A methionine exposed on the side of a helix lay at the centre of this site, surrounded by leucines, alanines and a proline, with polar and charged residues around the rim. The target was an IclR family transcriptional regulator from an unclassified Rhodococcus, and the binder was a nanobody (VHH). Nothing here was measured: every structure and every outcome was computed.

Target sequence: MSIAHGSDESVPSAVVDRVALVVGVFRDHTRLTLTEVSRLTGIPRTSTLRMIERLVRLGWLRRVDGGYELGPSLAEIGALALYRAGLDASVTSLLSELHHSTGHIVHMGVLDGRDVLYLHKVGGTSEHGIMTRAGSRVPARSSTIGKAILSAAGVAHRIGDRGVAFGSCPTGFSCIGARVGLLAGAEVGISVTAPSGDIRFDRRDAAPVRMAAAAIGQYLSTVAPPSPR

Starting nanobody: QVQLVETGGGLVQPGGSLKLSCAASGSISNAFGVGWYRQAPGKQRELVATMLGKHFTVSEDSVKGRFTISRDNAKNTVYLQMNSLKPEDTAVYYCNALYMRKGAQDYWGQGTQVTVSS

Modelled complex:
Amino acid sequence: MSIAHGSDESVPSAVVDRVALVVGVFRDHTRLTLTEVSRLTGIPRTSTLRMIERLVRLGWLRRVDGGYELGPSLAEIGALALYRAGLDASVTSLLSELHHSTGHIVHMGVLDGRDVLYLHKVGGTSEHGIMTRAGSRVPARSSTIGKAILSAAGVAHRIGDRGVAFGSCPTGFSCIGARVGLLAGAEVGISVTAPSGDIRFDRRDAAPVRMAAAAIGQYLSTVAPPSPR
Amino acid sequence: QVQLVETGGGLVQPGGSLKLSCAASGSISNAFGVGWYRQAPGKQRELVATMLGKHFTVSEDSVKGRFTISRDNAKNTVYLQMNSLKPEDTAVYYCNALYMRKGAQDYWGQGTQVTVSS
């Protein structure tokens, strides 16, 4: 009689794939217990515990009161990856100046599949009803960053030419987004967001984000990562 | 209200150099962007070079390596050093400052003529 091996074989057997599942459940959860990680991944509790204990020793997870959170070694690797791809102090300083000059919330995001993944945010608090942060995802079709990137696909970008996109964000807010260009081979954009009465959808109010996007795009093209050895 | 005054234009031979200055009546350190545009006869005004914030410059490809923008915040002055000038650089050059308080506000100078001919 043949044993039903299909159930054992349906769970990823490669250690790297199982680690990716475990780390990946923290995309939507700040803190999870062992039981919650096991349930969300479908990995047996005993195997989940061994992996979590190893990840804690590596600093990829950290133990906190009542569970686990993403750890400092992942923050280090992520920060280095972004810095080496070009999201450095110069870029973040320009995004901060855009925020201080406009008074508007500034986002920088990368297109990843059907989503925009936010890489950086300046301004805004949860009290304004804007809950986005670095690491948040939004559908590309419903974000002005995503709309600006997708509408500019296949078109050469020139200074002064715009792929800007206008749109409503969450209720009561308006956004203007602009395509930046490539960051580590992925499409990037920036946006400004403010209460709808504070932004007009015209060339004048689009100029700061459009010019900042062009400047960042030019900068990134000059600081491309060194060739691998 | 900021007033911008350009100086330094003139007639120069191909391969020559000029340095344009733009003096502002108000602080340019508060501007989001300060820089230079040009307009040749019968053509649209185009960006030449601009400084955004404290660290960034943006230039048209046709002037990279030949033109350098700089500023002196203490003097409220923006400069454009133009080297290796070509006849196609002939235009009126305008200083621009972009301020962001109460929405985007552009200020323009009256322009200075640059003519490159043999």

Residues are numbered sequentially along each chain, without an antibody numbering scheme. The site consisted mostly of two helical stretches of the target, S90 to T102 and R204 to Y219, with I159 contributed by a loop. The central methionine, M211, lay against T50 and L52 of the binder's CDR2. Further along CDR2, F56 bridged the two stretches by touching target S90, L94, A215, I216 and Y219. Binder V58 rested on I159 and A215, and the backbone of binder S59 formed a hydrogen bond with Q218. F32 in CDR1 and M100 in CDR3 both reached target S101 and P208, while binder A104 met target R204. This starting design served as the first lead.

In the first mutant, L52W, the modelled interaction got weaker. The original leucine in CDR2 had rested against target M211, a pairing of two nonpolar side chains. With tryptophan there, the nanobody could not be placed reliably on the target, so there were no new contacts to examine. A plausible inference was that the large, rigid indole did not fit the space that leucine had occupied. The starting design remained the current lead.

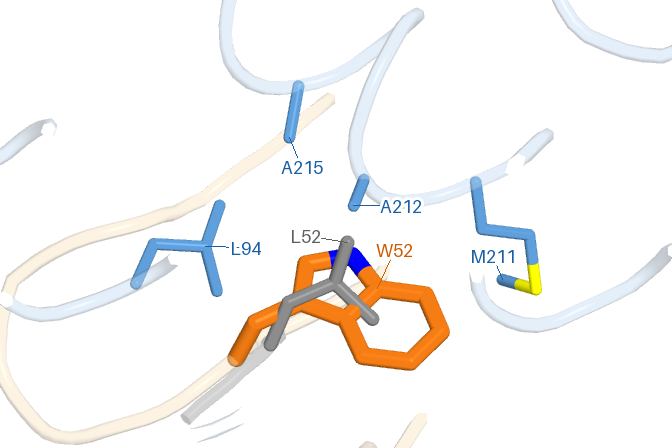
L52W laid onto the earlier design's pose, with the old side chain in gray, the new one in orange, and target L94, M211, A212 and A215 in blue. Here and below, any dashes link polar atoms that lie close in one sampled model; a bond that most other predictions lack is treated as absent in the text.

G53A, at the next position in CDR2, left predicted binding about where it had been. The glycine had only grazed target E97. Alanine adds a methyl group and restricts the backbone, but the mutant's position on the target was too uncertain to show what that methyl did. The contacts therefore offered no explanation, and the glycine was kept.

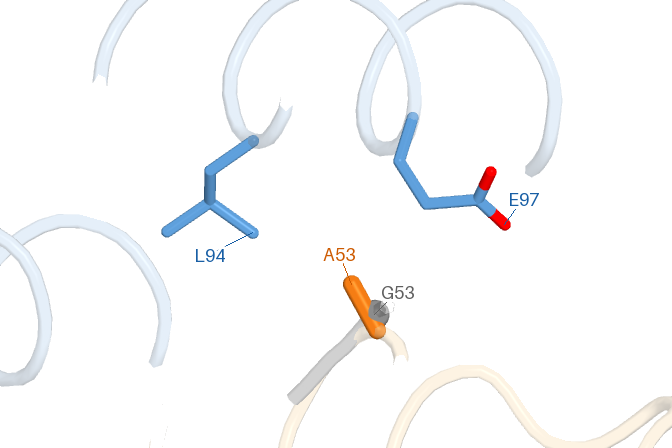
G53A beside target L94 and E97.

The CDR3 replacement G103E was predicted to destabilize the complex. G103 had made no consistent contact with the target, and the mutant gave no dependable binding geometry. A glutamate might have looked attractive so near target R200 and R204, although the acidic D205 was also close. Glycine permits backbone angles that other residues adopt poorly, so the loop may have needed it for its shape, or the new charge may have been badly placed. The replacement was dropped.

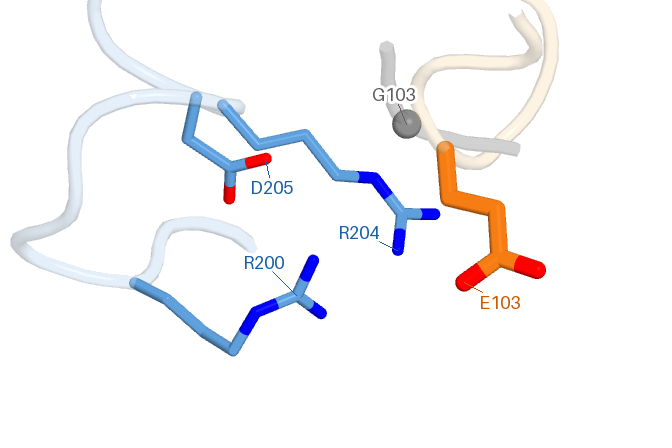
G103E with target R200, R204 and D205.

With L52R, the nanobody was less likely to bind, by the model. The leucine that had lain on target M211 gave way to a long, positively charged side chain, and no trustworthy arrangement of the complex emerged. Target E97 was in the neighbourhood, but the other nearby residues were largely nonpolar, and burying a charge among such groups is costly. Together with L52W, this suggested that position 52 suited a hydrophobic side chain of moderate size. Leucine stayed.

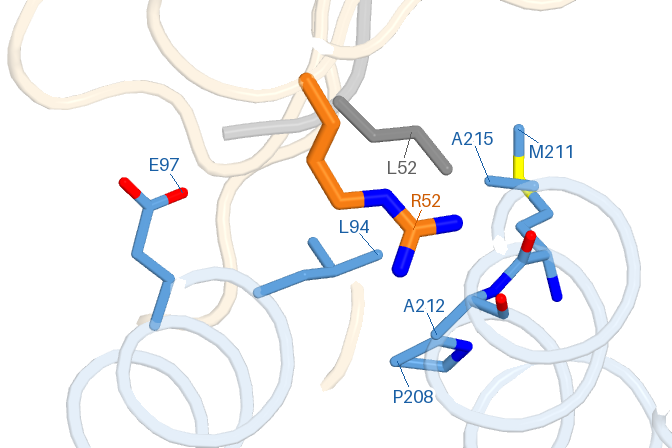
L52R superimposed on the earlier design's pose, among target L94, E97, P208, M211, A212 and A215.

V58N weakened the modelled interaction. In the current lead, this CDR2 valine touched target I159 and A215, both of which have purely hydrocarbon side chains. Asparagine is similar in size, but its amide needs hydrogen-bond partners that those side chains cannot supply. That mismatch was a likely cause, though it remained an inference because the mutant's placement was uncertain. The starting design was again retained.

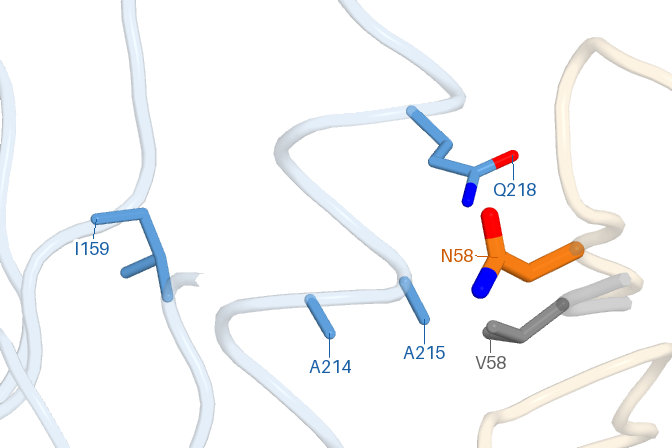
V58N near target I159, A214, A215 and Q218.

A104V, in CDR3, was predicted to stabilize the complex by a large margin. The alanine had leaned on target R204 and formed a hydrogen bond to it through the backbone. Valine no longer showed that bond, but it stayed against R204 and extended its contact to target D205 and P208. Binder M100 also gained a contact with target L98. The branched side chain probably filled space that alanine had left open, against the proline ring and the hydrocarbon portions of the charged residues. Even a charged rim can offer such surfaces for packing. This mutant became the current lead.

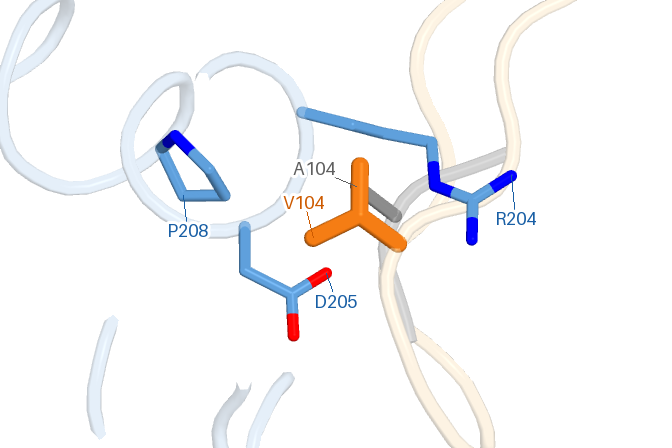
A104V against target R204, D205 and P208.

When D106E was added to A104V, the modelled interaction got stronger. The CDR3 aspartate had made only glancing contact with target R204, and the glutamate had no persistent target contact at all, so the contacts did not explain the gain. Glutamate keeps the negative charge on a longer side chain and has different backbone preferences, which may have affected the loop, but no salt bridge to the target appeared. The replacement was carried forward, giving A104V+D106E.

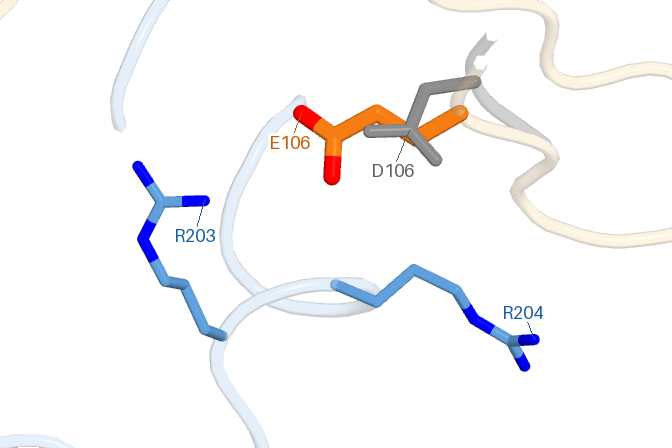
D106E with target R203 and R204.

M100A made the nanobody more likely to bind, by the model. This CDR3 methionine had touched target L98, S101, T102 and P208. Alanine gave up target L98 but held the rest, and binder F32 regained a contact with target S101 that it had made in the starting design. Most of the methionine's contacts could thus be made by a much shorter side chain. Removing the flexible remainder may have relieved crowding and let the neighbouring loops settle. The current lead became M100A+A104V+D106E.

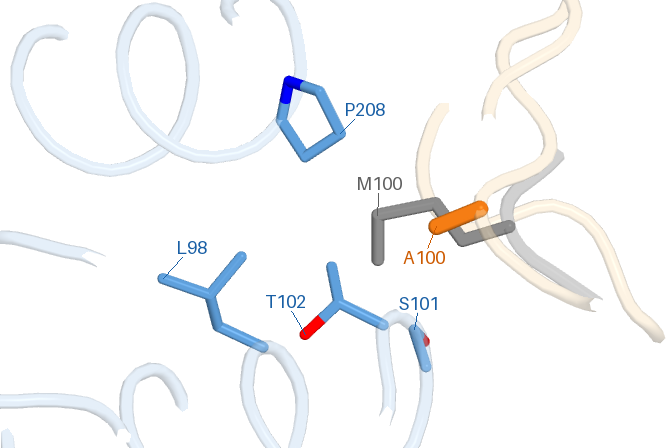
M100A among target L98, S101, T102 and P208.

Q105G made no appreciable difference to the predicted stability of the complex. Neither the glutamine nor the glycine held a lasting contact with the target. Although position 105 lay in CDR3 between two positions where replacements had helped, its side chain seemed to contribute little. The current lead kept its glutamine.

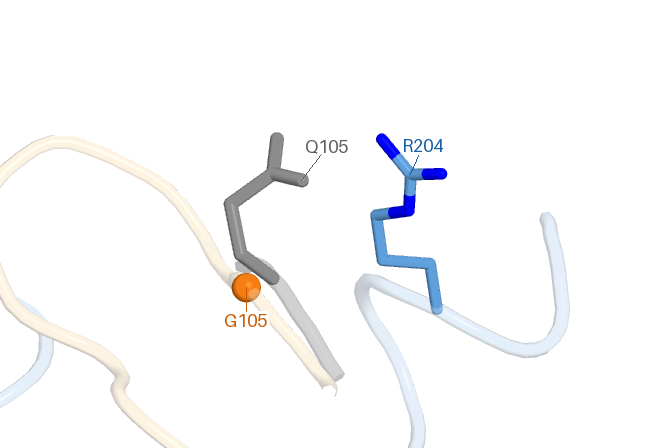
Q105G near target R204.

For G53T, the modelled interaction was about as strong as in the current lead. Where glycine had only brushed target E97, threonine lay against it. Binder R101 also gained a hydrogen bond to the backbone of target H100 and a contact with target S101. In exchange, binder F32 lost touch with target L94, and a backbone hydrogen bond from binder K54 to E97, present in the lead, disappeared. The gains and losses may have cancelled. As with alanine, a side chain at position 53 brought no net benefit, and it was not adopted.

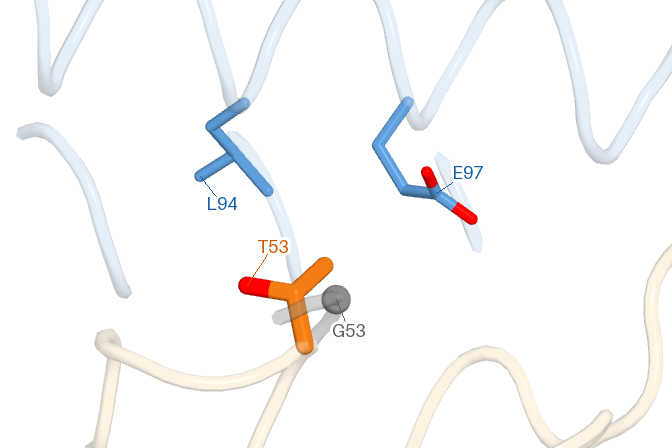
G53T beside target L94 and E97.

The binder replacement L98M, in CDR3, was predicted neither to stabilize nor to destabilize the complex. The leucine had sat on target A207 and P208, and methionine kept both while also reaching target M211. Either hydrophobic side chain appeared to suit this surface. The extra reach may have been offset by the cost of ordering a more flexible residue. The leucine was retained.

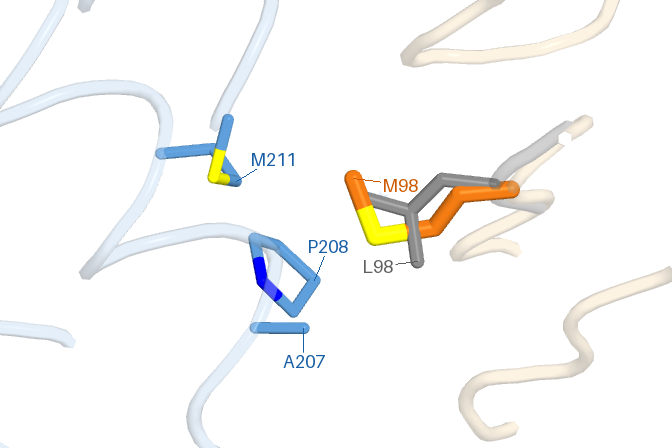
Binder L98M with target A207, P208 and M211.

With F32L, the nanobody was about as likely to bind as before, by the model. The CDR1 phenylalanine had spanned target L94, L98, S101 and P208, whereas leucine reached only P208. Elsewhere, binder L52 picked up target L94 and A212, and binder L98 lost its contact with P208. The added packing by L52 may have compensated for the smaller side chain, and the aromatic ring itself did not appear essential. The current lead was unchanged.

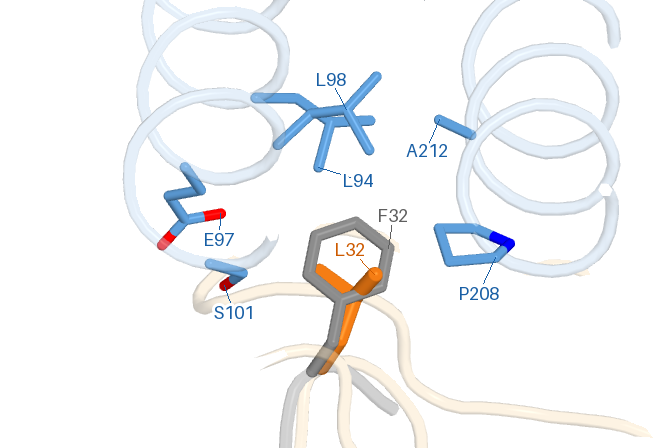
F32L among target L94, E97, L98, S101, P208 and A212.

A100S left the strength of the modelled interaction essentially unchanged. The alanine had nestled against target S101, T102 and P208. Serine kept the contact with T102 and formed a hydrogen bond to S101, but no longer touched P208. A hydroxyl must give up bonds to water to make one at an interface, so exchanging some packing for a hydrogen bond plausibly came out even. Alanine remained in the current lead.

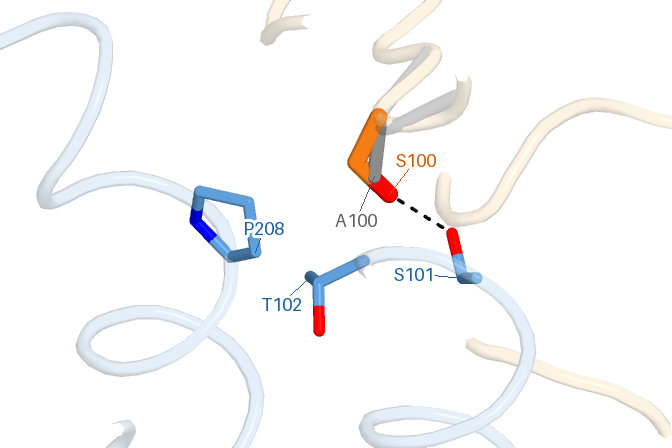
A100S with target S101, T102 and P208.

F32P was predicted to destabilize the complex severely. The phenylalanine had covered target L94, L98, S101 and P208, and with proline in its place the nanobody had no reliable position on the target. Leucine had given up most of those contacts without penalty, so loss of the aromatic ring alone was an unlikely explanation. Proline constrains the backbone and lacks an amide hydrogen, and it may have distorted CDR1 while also reaching less far into the hydrophobic patch. The replacement was discarded.

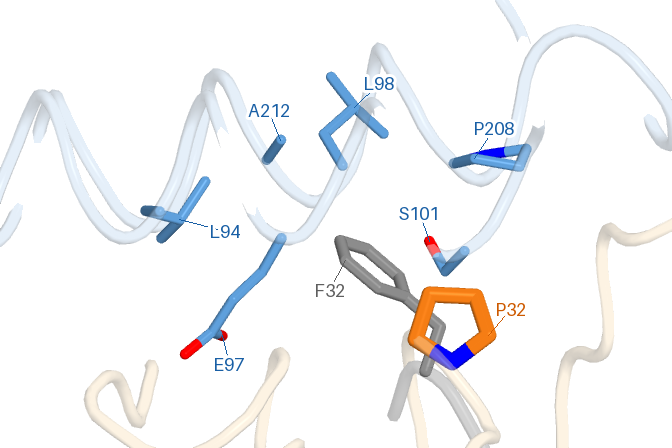
F32P among target L94, E97, L98, S101, P208 and A212.

The best design overall was M100A+A104V+D106E, with all of its replacements in CDR3. Its modelled interaction was far stronger than that of the starting nanobody, although confidence in the predicted interface was only moderate.

Final nanobody: QVQLVETGGGLVQPGGSLKLSCAASGSISNAFGVGWYRQAPGKQRELVATMLGKHFTVSEDSVKGRFTISRDNAKNTVYLQMNSLKPEDTAVYYCNALYARKGVQEYWGQGTQVTVSS

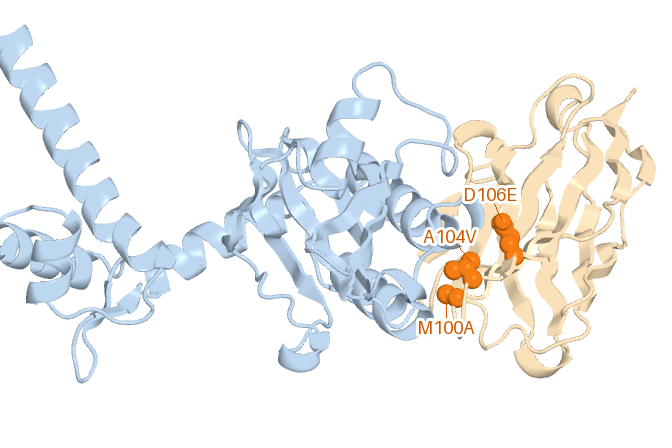
The whole final complex, with the target in pale blue, the binder in pale orange, and the side chains changed by M100A+A104V+D106E as orange spheres.

Taken together, the predictions favored a binder that covered the target's helical surface with nonpolar side chains of fitting size. In CDR2, that meant L52 on target M211, V58 on A215, and F56 across S90, L94, A215 and Y219, although F56 was never varied. Binder position 32 accepted phenylalanine or leucine beside target P208, and binder position 98 accepted leucine or methionine over A207 and P208. Around this core, the backbones of binder K54, S59 and R101 formed hydrogen bonds to target E97, Q218 and S101, respectively, and framework K64 also touched Q218.

In CDR3, the predictions favored a small residue, alanine or serine, at position 100 against target S101 and T102, and glutamate over aspartate at 106, for reasons the contacts did not reveal. Above all, they favored valine over alanine at 104, against target R204, D205 and P208. The replacements tried at binder positions 53 and 105 offered no advantage. The changes to avoid, by the model, were a very bulky or charged side chain at 52, a polar amide at 58, glutamate in place of the glycine at 103 and, most strongly, proline at 32.